The binder covers a patch of strands and loops on the ricin B lectin domain-containing protein of Collybiopsis confluens. The target's strands offer arginines among small valine and threonine side chains, while its loops present exposed backbone, another arginine and hydrophobic side chains. A 94-residue minibinder meets this surface mainly with its own β-sheet.

Target sequence: MNFNGKYRIQNVLTKRFLRATNNINSGSILETSEAPKAPAVFDQSYAFNVRTVTGDQARFTSSFKTLVAGVGDSGEAENSPIVWKRGGQLFEVTQVGEQDQVYNIRLTSADDLYWFDAPAAEHPAATVVLRKGNNTDQTAWRLLPIA

Starting binder: MFTLEQFKEFLERIRKFAKENGVEVEIEIHDGNDLEYVADVYMKKGDEEFGANVFATKAGEVDVFTKGPEEKLKEYAERYEKPFERIFEEVKNQ

Computed backbone of the complex, before any changes:
């Protein structure tokens, strides 16, 4: 896949969107939120720069801070959160079957740990964690280009 | 093809460009990955503080993403991202 631009990123099952405000810091957990009330092009907190560096490997940067999505201090383990961090971590982004704009996002270092939208039953935001396997739409993400 | 020495020259040219526009710059090179060099550029003009992520692939491509207050992002893209990308092309092609 060849990503080069800004995208809204939506979980297929939960319908929630990745969101990163100007309040994130290194170590902040990558979160999903309900859809924006206004068009996404006007709310940059829902916009992410996604760039394919080679093959299916891409990086994800926030709009407001010099931070990339990556693995935090919890390491590359199931249920570890994806966090905002400094540096240049890459993820494998592969299309789900032949579905247009629908992808799995996984570690480059492990072939079975995927970004998973973990709903927080008692909190308004859900967190993105690593989960083993991709047999659920909670590991499927729409990467929607922003014009 | 694009080397660490070229990346450092690119960053020094960014520093010179910013200084010519009244912007103080501090650059921090980070651990990248096998495919990219990565730096953060901290910028200050008067009381205004902002920044940029810089990613330069070893294949010779660059991404510059300015960061700061939402209302300023379009201005920063014109004032800094585009000129930084132009400087990258100059360093790559010399």

All structures and outcomes here are predictions from a model, and none has been checked by experiment. Each variant carries substitutions in the binder and is compared with its parent, the best design so far.

What does Phe55→Tyr do in the binder's third strand?

Prediction: It is predicted to impair binding greatly. Phe55 rests against target Arg59, Thr61 and Val68, whereas the variant cannot be placed reliably. The added hydroxyl may lack room or a hydrogen-bond partner.

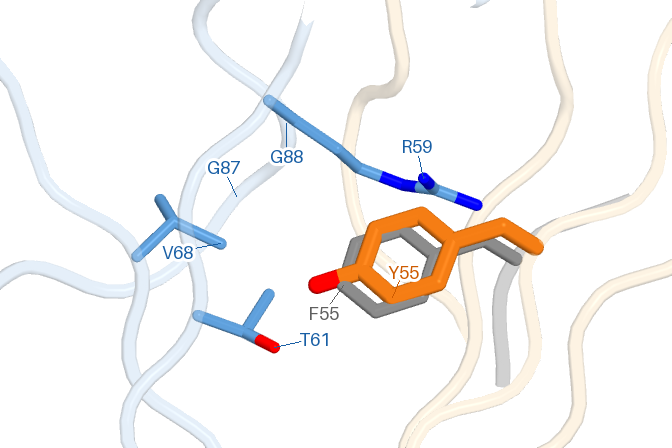
Phe55→Tyr, with the old side chain gray, the new one orange, and target Arg59, Thr61 and Val68 blue. The close-ups each come from a single predicted structure, whose polar contacts are dashed; a bond that most other predictions lack is treated as absent in the text.

What if Asp40→Asn accompanies Phe55→Tyr?

Prediction: The pair is predicted to impair binding. In the parent, Asp40 on the second strand touches target Thr66 and forms a salt bridge with target Arg86, which neutral asparagine cannot do. The setback is nevertheless smaller than with Tyr55 alone, and the modelled complex is too uncertain to say why.

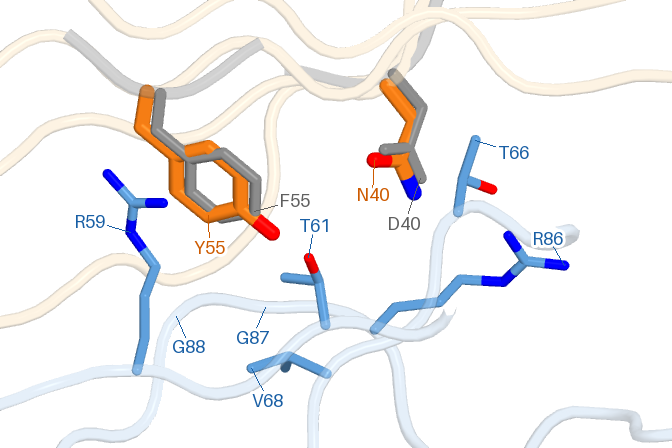
Asp40→Asn and Phe55→Tyr, with target Arg59, Thr66, Val68 and Arg86.

How does Leu73→Ile fare in the second helix?

Prediction: Binding is expected to stay about the same. Leu73 touches target Phe64, a contact isoleucine does not maintain, while binder Leu35 gains contact with target Leu90. These changes may be minor or may cancel.

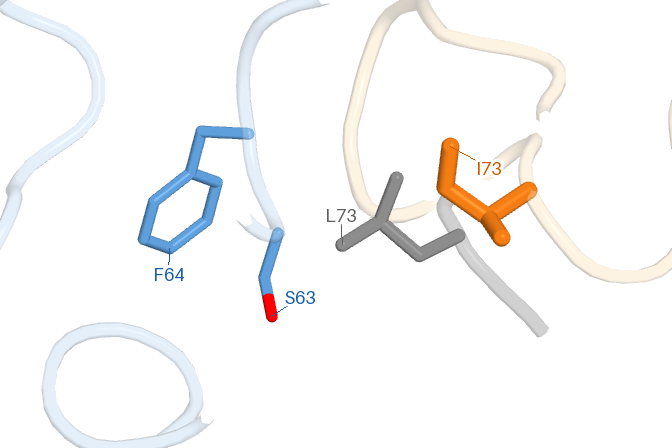
Leu73→Ile, with target Ser63 and Phe64.

What follows from combining Ala18→Leu and Leu35→Val?

Prediction: Together they are predicted to improve binding, and both enter the parent. Position 18, in the first helix, has no lasting target contact either way. At loop position 35, the shorter valine keeps target Thr54 but gives up Val53. Binder Asp31 gains a backbone hydrogen bond with target Gly88, and binder Glu70 leaves target Phe64. Neither substitution can be credited alone.

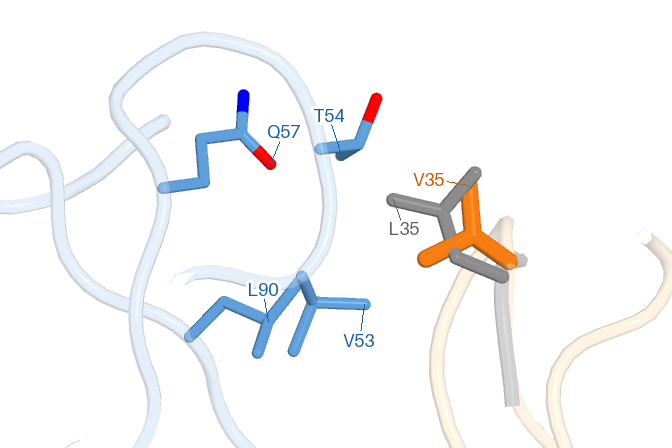
Leu35→Val, with target Val53, Thr54, Gln57 and Leu90.

What is the effect of Phe55→Trp?

Prediction: Tryptophan is predicted to impair binding severely. No dependable arrangement replaces the one with Phe55 against target Arg59, Thr61 and Val68. Taken with the tyrosine result, this suggests a site that resists a larger or more polar ring.

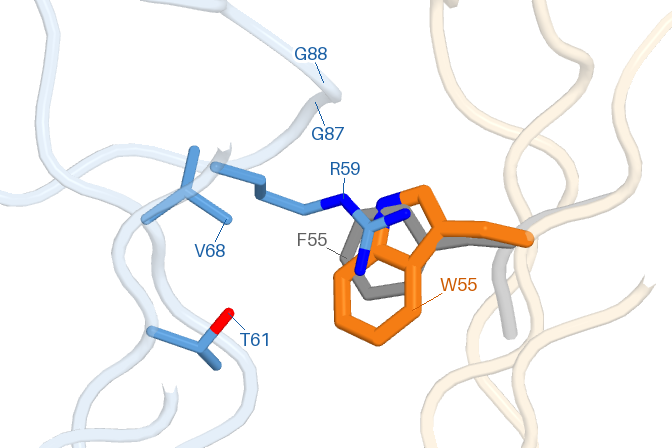
Phe55→Trp, with target Arg59, Thr61 and Val68.

Does Gly68→Asp, in a binder loop, make a difference?

Prediction: Modelled binding is essentially unchanged. Glycine grazes target Phe64, and aspartate only brushes target Ser63 and Phe64, so the added charge apparently finds no useful partner. Gly68 stays.

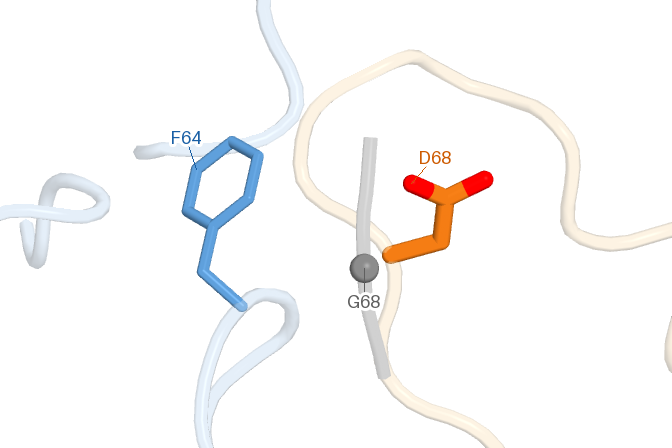
Gly68→Asp, with target Phe64.

What happens with Asn53→Tyr in the third strand?

Prediction: This substitution is predicted to impair binding sharply. Asn53 lies against target Thr66 and hydrogen-bonds to its backbone. With tyrosine the binder's placement becomes uncertain, perhaps because the ring is too bulky for a spot that suits a compact amide.

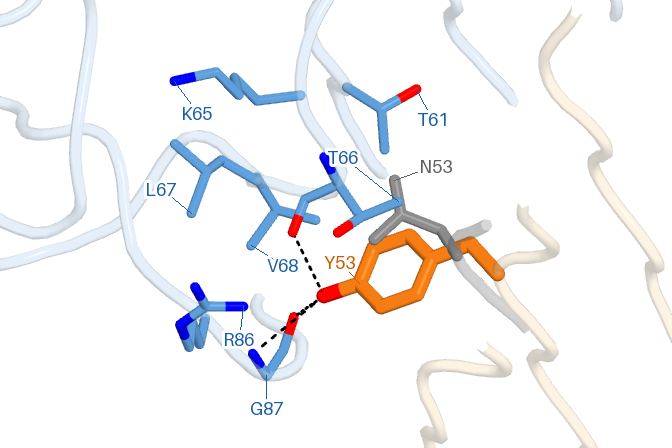
Asn53→Tyr, with target Thr66, Val68, Arg86 and Gly87.

And Ala77→Arg, in the second helix?

Prediction: It is predicted to improve binding greatly and is carried forward. Neither side chain holds a steady contact with the target. Elsewhere, the backbones of binder Gly68 and Glu70 gain hydrogen bonds to target Gln44, and Glu70 forms a salt bridge with target Lys6. The effect may be indirect, though the contacts do not show how arginine brings it about.

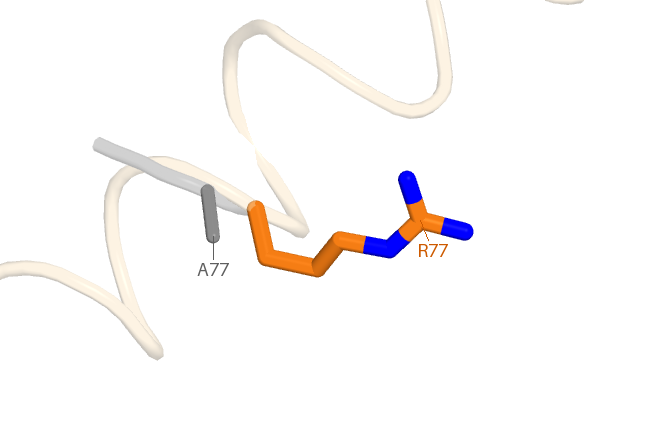
Ala77→Arg, with no target residue near enough to be drawn.

How does the binder respond to Lys67→Pro in the loop after its fourth strand?

Prediction: Proline is predicted to improve binding and joins the parent. It keeps lysine's contacts with target Phe64, Lys65 and Thr66 but loses the hydrogen bonds to target Thr61 and the Ser62 backbone. Binder Phe65 gains target Thr61, while binder Phe55 loses target Thr61 and Val68, and binder Asp40 loses target Thr66. A stiffer loop, or less positive charge beside target Lys65, might outweigh those losses.

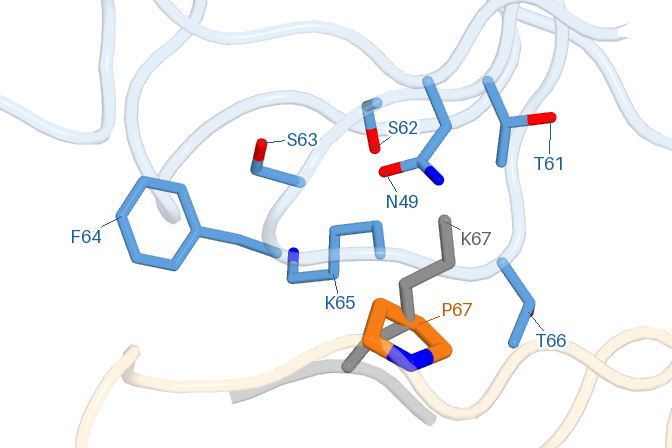
Lys67→Pro, with target Thr61, Ser62, Phe64, Lys65 and Thr66.

What does Ala52→Pro do in the third strand?

Prediction: It is predicted to impair binding severely. Both residues only skim target Thr66, so the contacts offer no explanation. Proline lacks a backbone amide hydrogen and may distort the sheet.

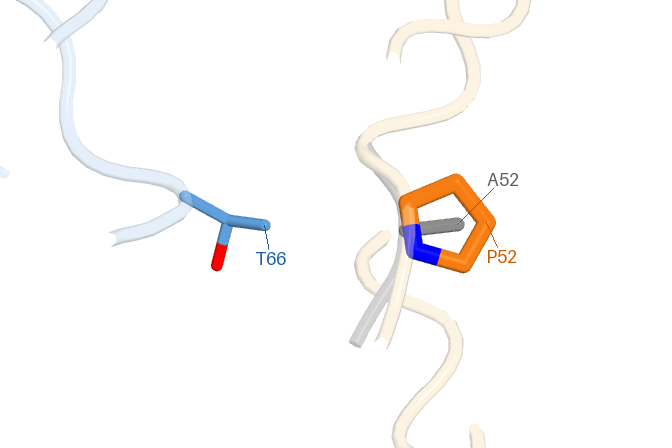
Ala52→Pro, with target Thr66.

What comes of the loop substitution Asn33→Ser?

Prediction: Little change in binding is expected, and Asn33 stays. Serine gives up a hydrogen bond to the target's Gly88 backbone and contact with its Leu90. Binder Asp31, Glu36 and Tyr42 also lose interactions, but binder His30 and Val35 reach target Gly87 and Leu90 respectively, possibly compensating.

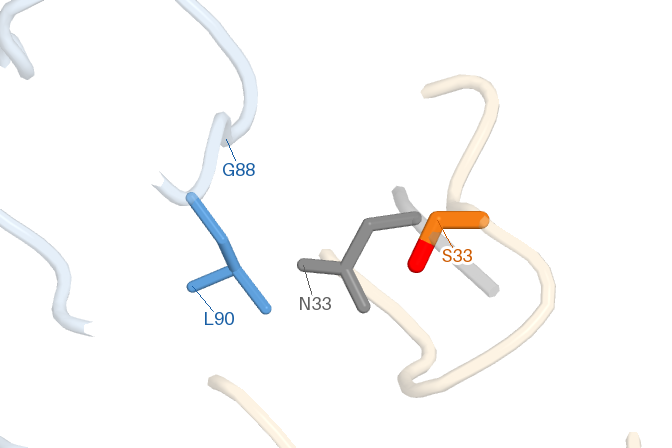
Asn33→Ser, with target Gly88 and Leu90.

How does Phe65→Tyr fare in the fourth strand?

Prediction: Computed binding holds level, so the parent keeps Phe65. Either ring lies against target Asn49 and Thr61, and tyrosine adds a hydrogen bond to the target's Ser62 backbone. That bond may merely repay the cost of taking the hydroxyl out of water.

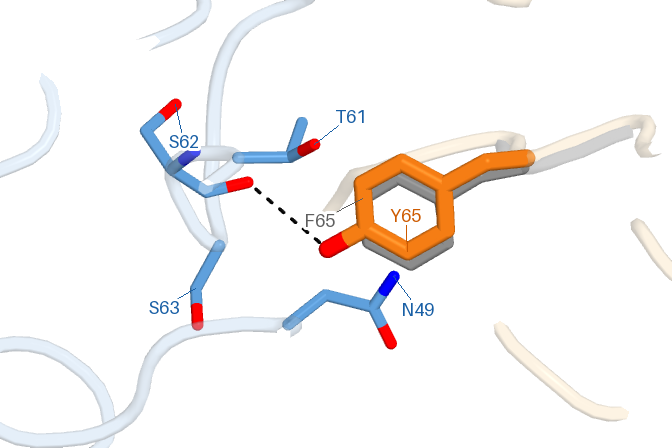
Phe65→Tyr, with target Asn49, Thr61 and Ser62.

Does Asp40→Ser matter?

Prediction: It is predicted to leave binding much as it was, and is not retained. In this parent, Asp40 only brushes target Thr66 and Arg86, so there is probably little to lose. Serine still grazes Thr66, and binder His30 gains contact with target Gly87.

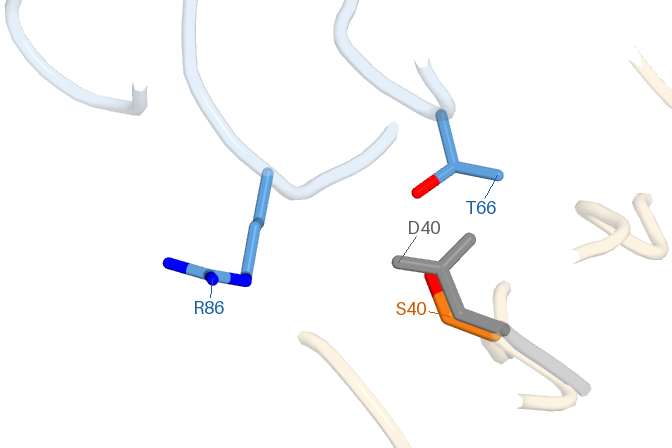
Asp40→Ser, with target Thr66 and Arg86.

What do Thr57→Phe and Glu70→Thr do together?

Prediction: They are predicted to impair binding. On the third strand, Thr57 scarcely reaches target Val53, whereas phenylalanine presses against target Arg51 and Val53. In the second helix, Thr70 adds a hydrogen bond to target Gln44 but loses glutamate's salt bridge with target Lys6 and contact with target Phe42. Other contacts shift across the sheet. The lost charge pair or the added bulk could be responsible.

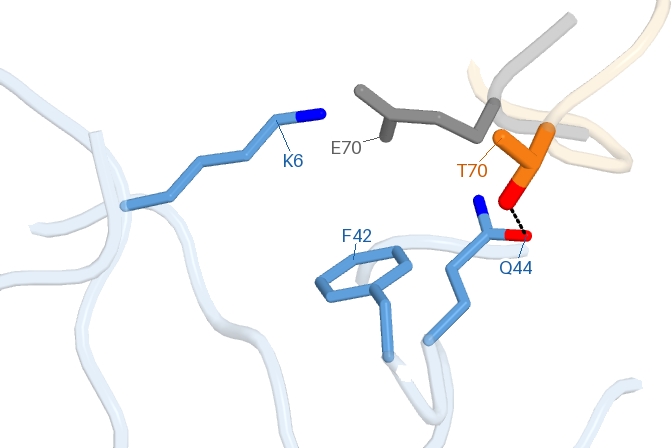
Glu70→Thr, with target Lys6, Phe42 and Gln44.

What about Glu36→Tyr in the second strand?

Prediction: Tyrosine is predicted to improve binding and is kept. Glutamate touches target Val53 and pairs with Arg59; tyrosine instead lies against target Leu90 and hydrogen-bonds to its backbone. Binder Glu28 gains a salt bridge with target Arg86 and binder His30 bonds to the target's Gly87 backbone, while binder Asp31 and Asn33 release that loop. A ring with a polar tip seems to suit the loop's mix of hydrophobic surface and exposed backbone.

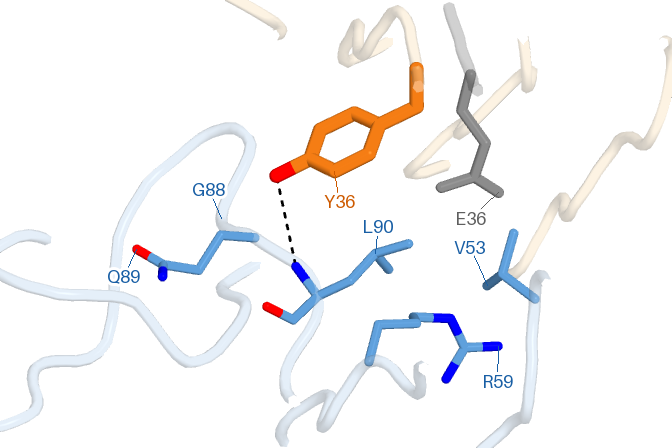
Glu36→Tyr, with target Val53, Arg59 and Leu90.

What does Tyr42→Lys do on the same strand?

Prediction: Lysine is predicted to impair binding greatly. Tyr42 lies against target Arg86 and hydrogen-bonds to it, whereas lysine makes no lasting contact, plausibly because like charges repel. Hydrogen bonds from binder His30 and Asp40 to target Gly87, and from binder Gly51 to target Thr66, also disappear.

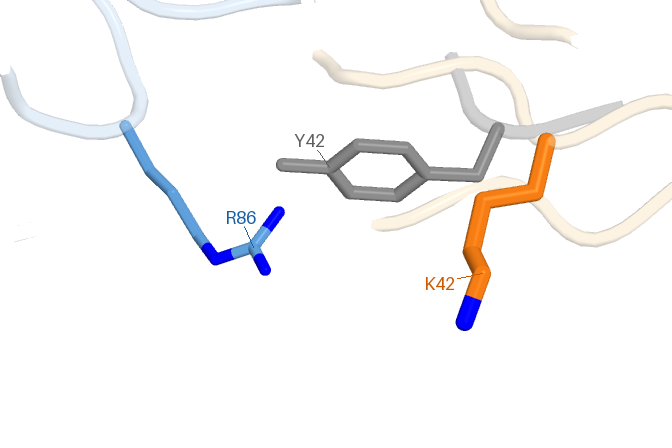
Tyr42→Lys, with target Arg86.

The best design overall carries Ala18→Leu, Leu35→Val, Glu36→Tyr, Lys67→Pro and Ala77→Arg. It is predicted to bind far better than the starting binder, and its interface is modelled with confidence.

Final binder: MFTLEQFKEFLERIRKFLKENGVEVEIEIHDGNDVYYVADVYMKKGDEEFGANVFATKAGEVDVFTPGPEEKLKEYRERYEKPFERIFEEVKNQ

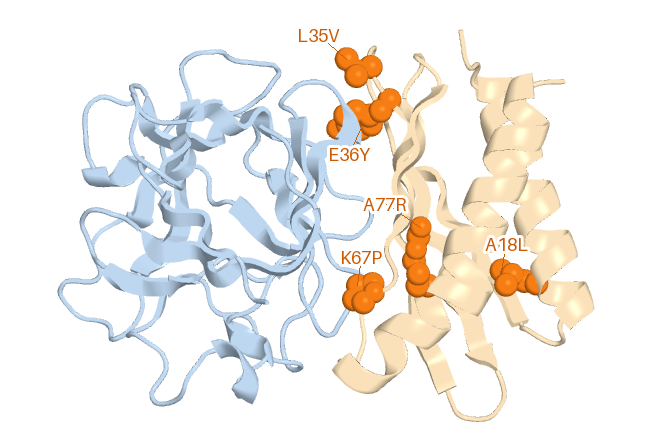
The final complex, with the target pale blue, the binder pale orange and the substituted side chains as orange spheres.

Against this target, the predictions favor a sheet bearing aromatic and acidic side chains. The target loop from Arg86 to Leu90 is met by binder Tyr36 and Tyr42, supported by Glu28 and His30. Binder position 55 favors phenylalanine, which ends up against target Arg59, Gln89 and Leu90, and position 53 favors compact asparagine over tyrosine. Position 65 accepts phenylalanine or tyrosine. Binder Asp63 pairs with target Arg51 and Arg59, and binder Glu70 with target Lys6, although no variant isolates either acid.

Outside the sheet, the predictions favor proline at binder position 67 and arginine at 77, even though that arginine ends up near the like charge of target Arg51. They argue against larger rings at 55, bulk at 53, proline in the strand at 52, and lysine at 42 facing target Arg86.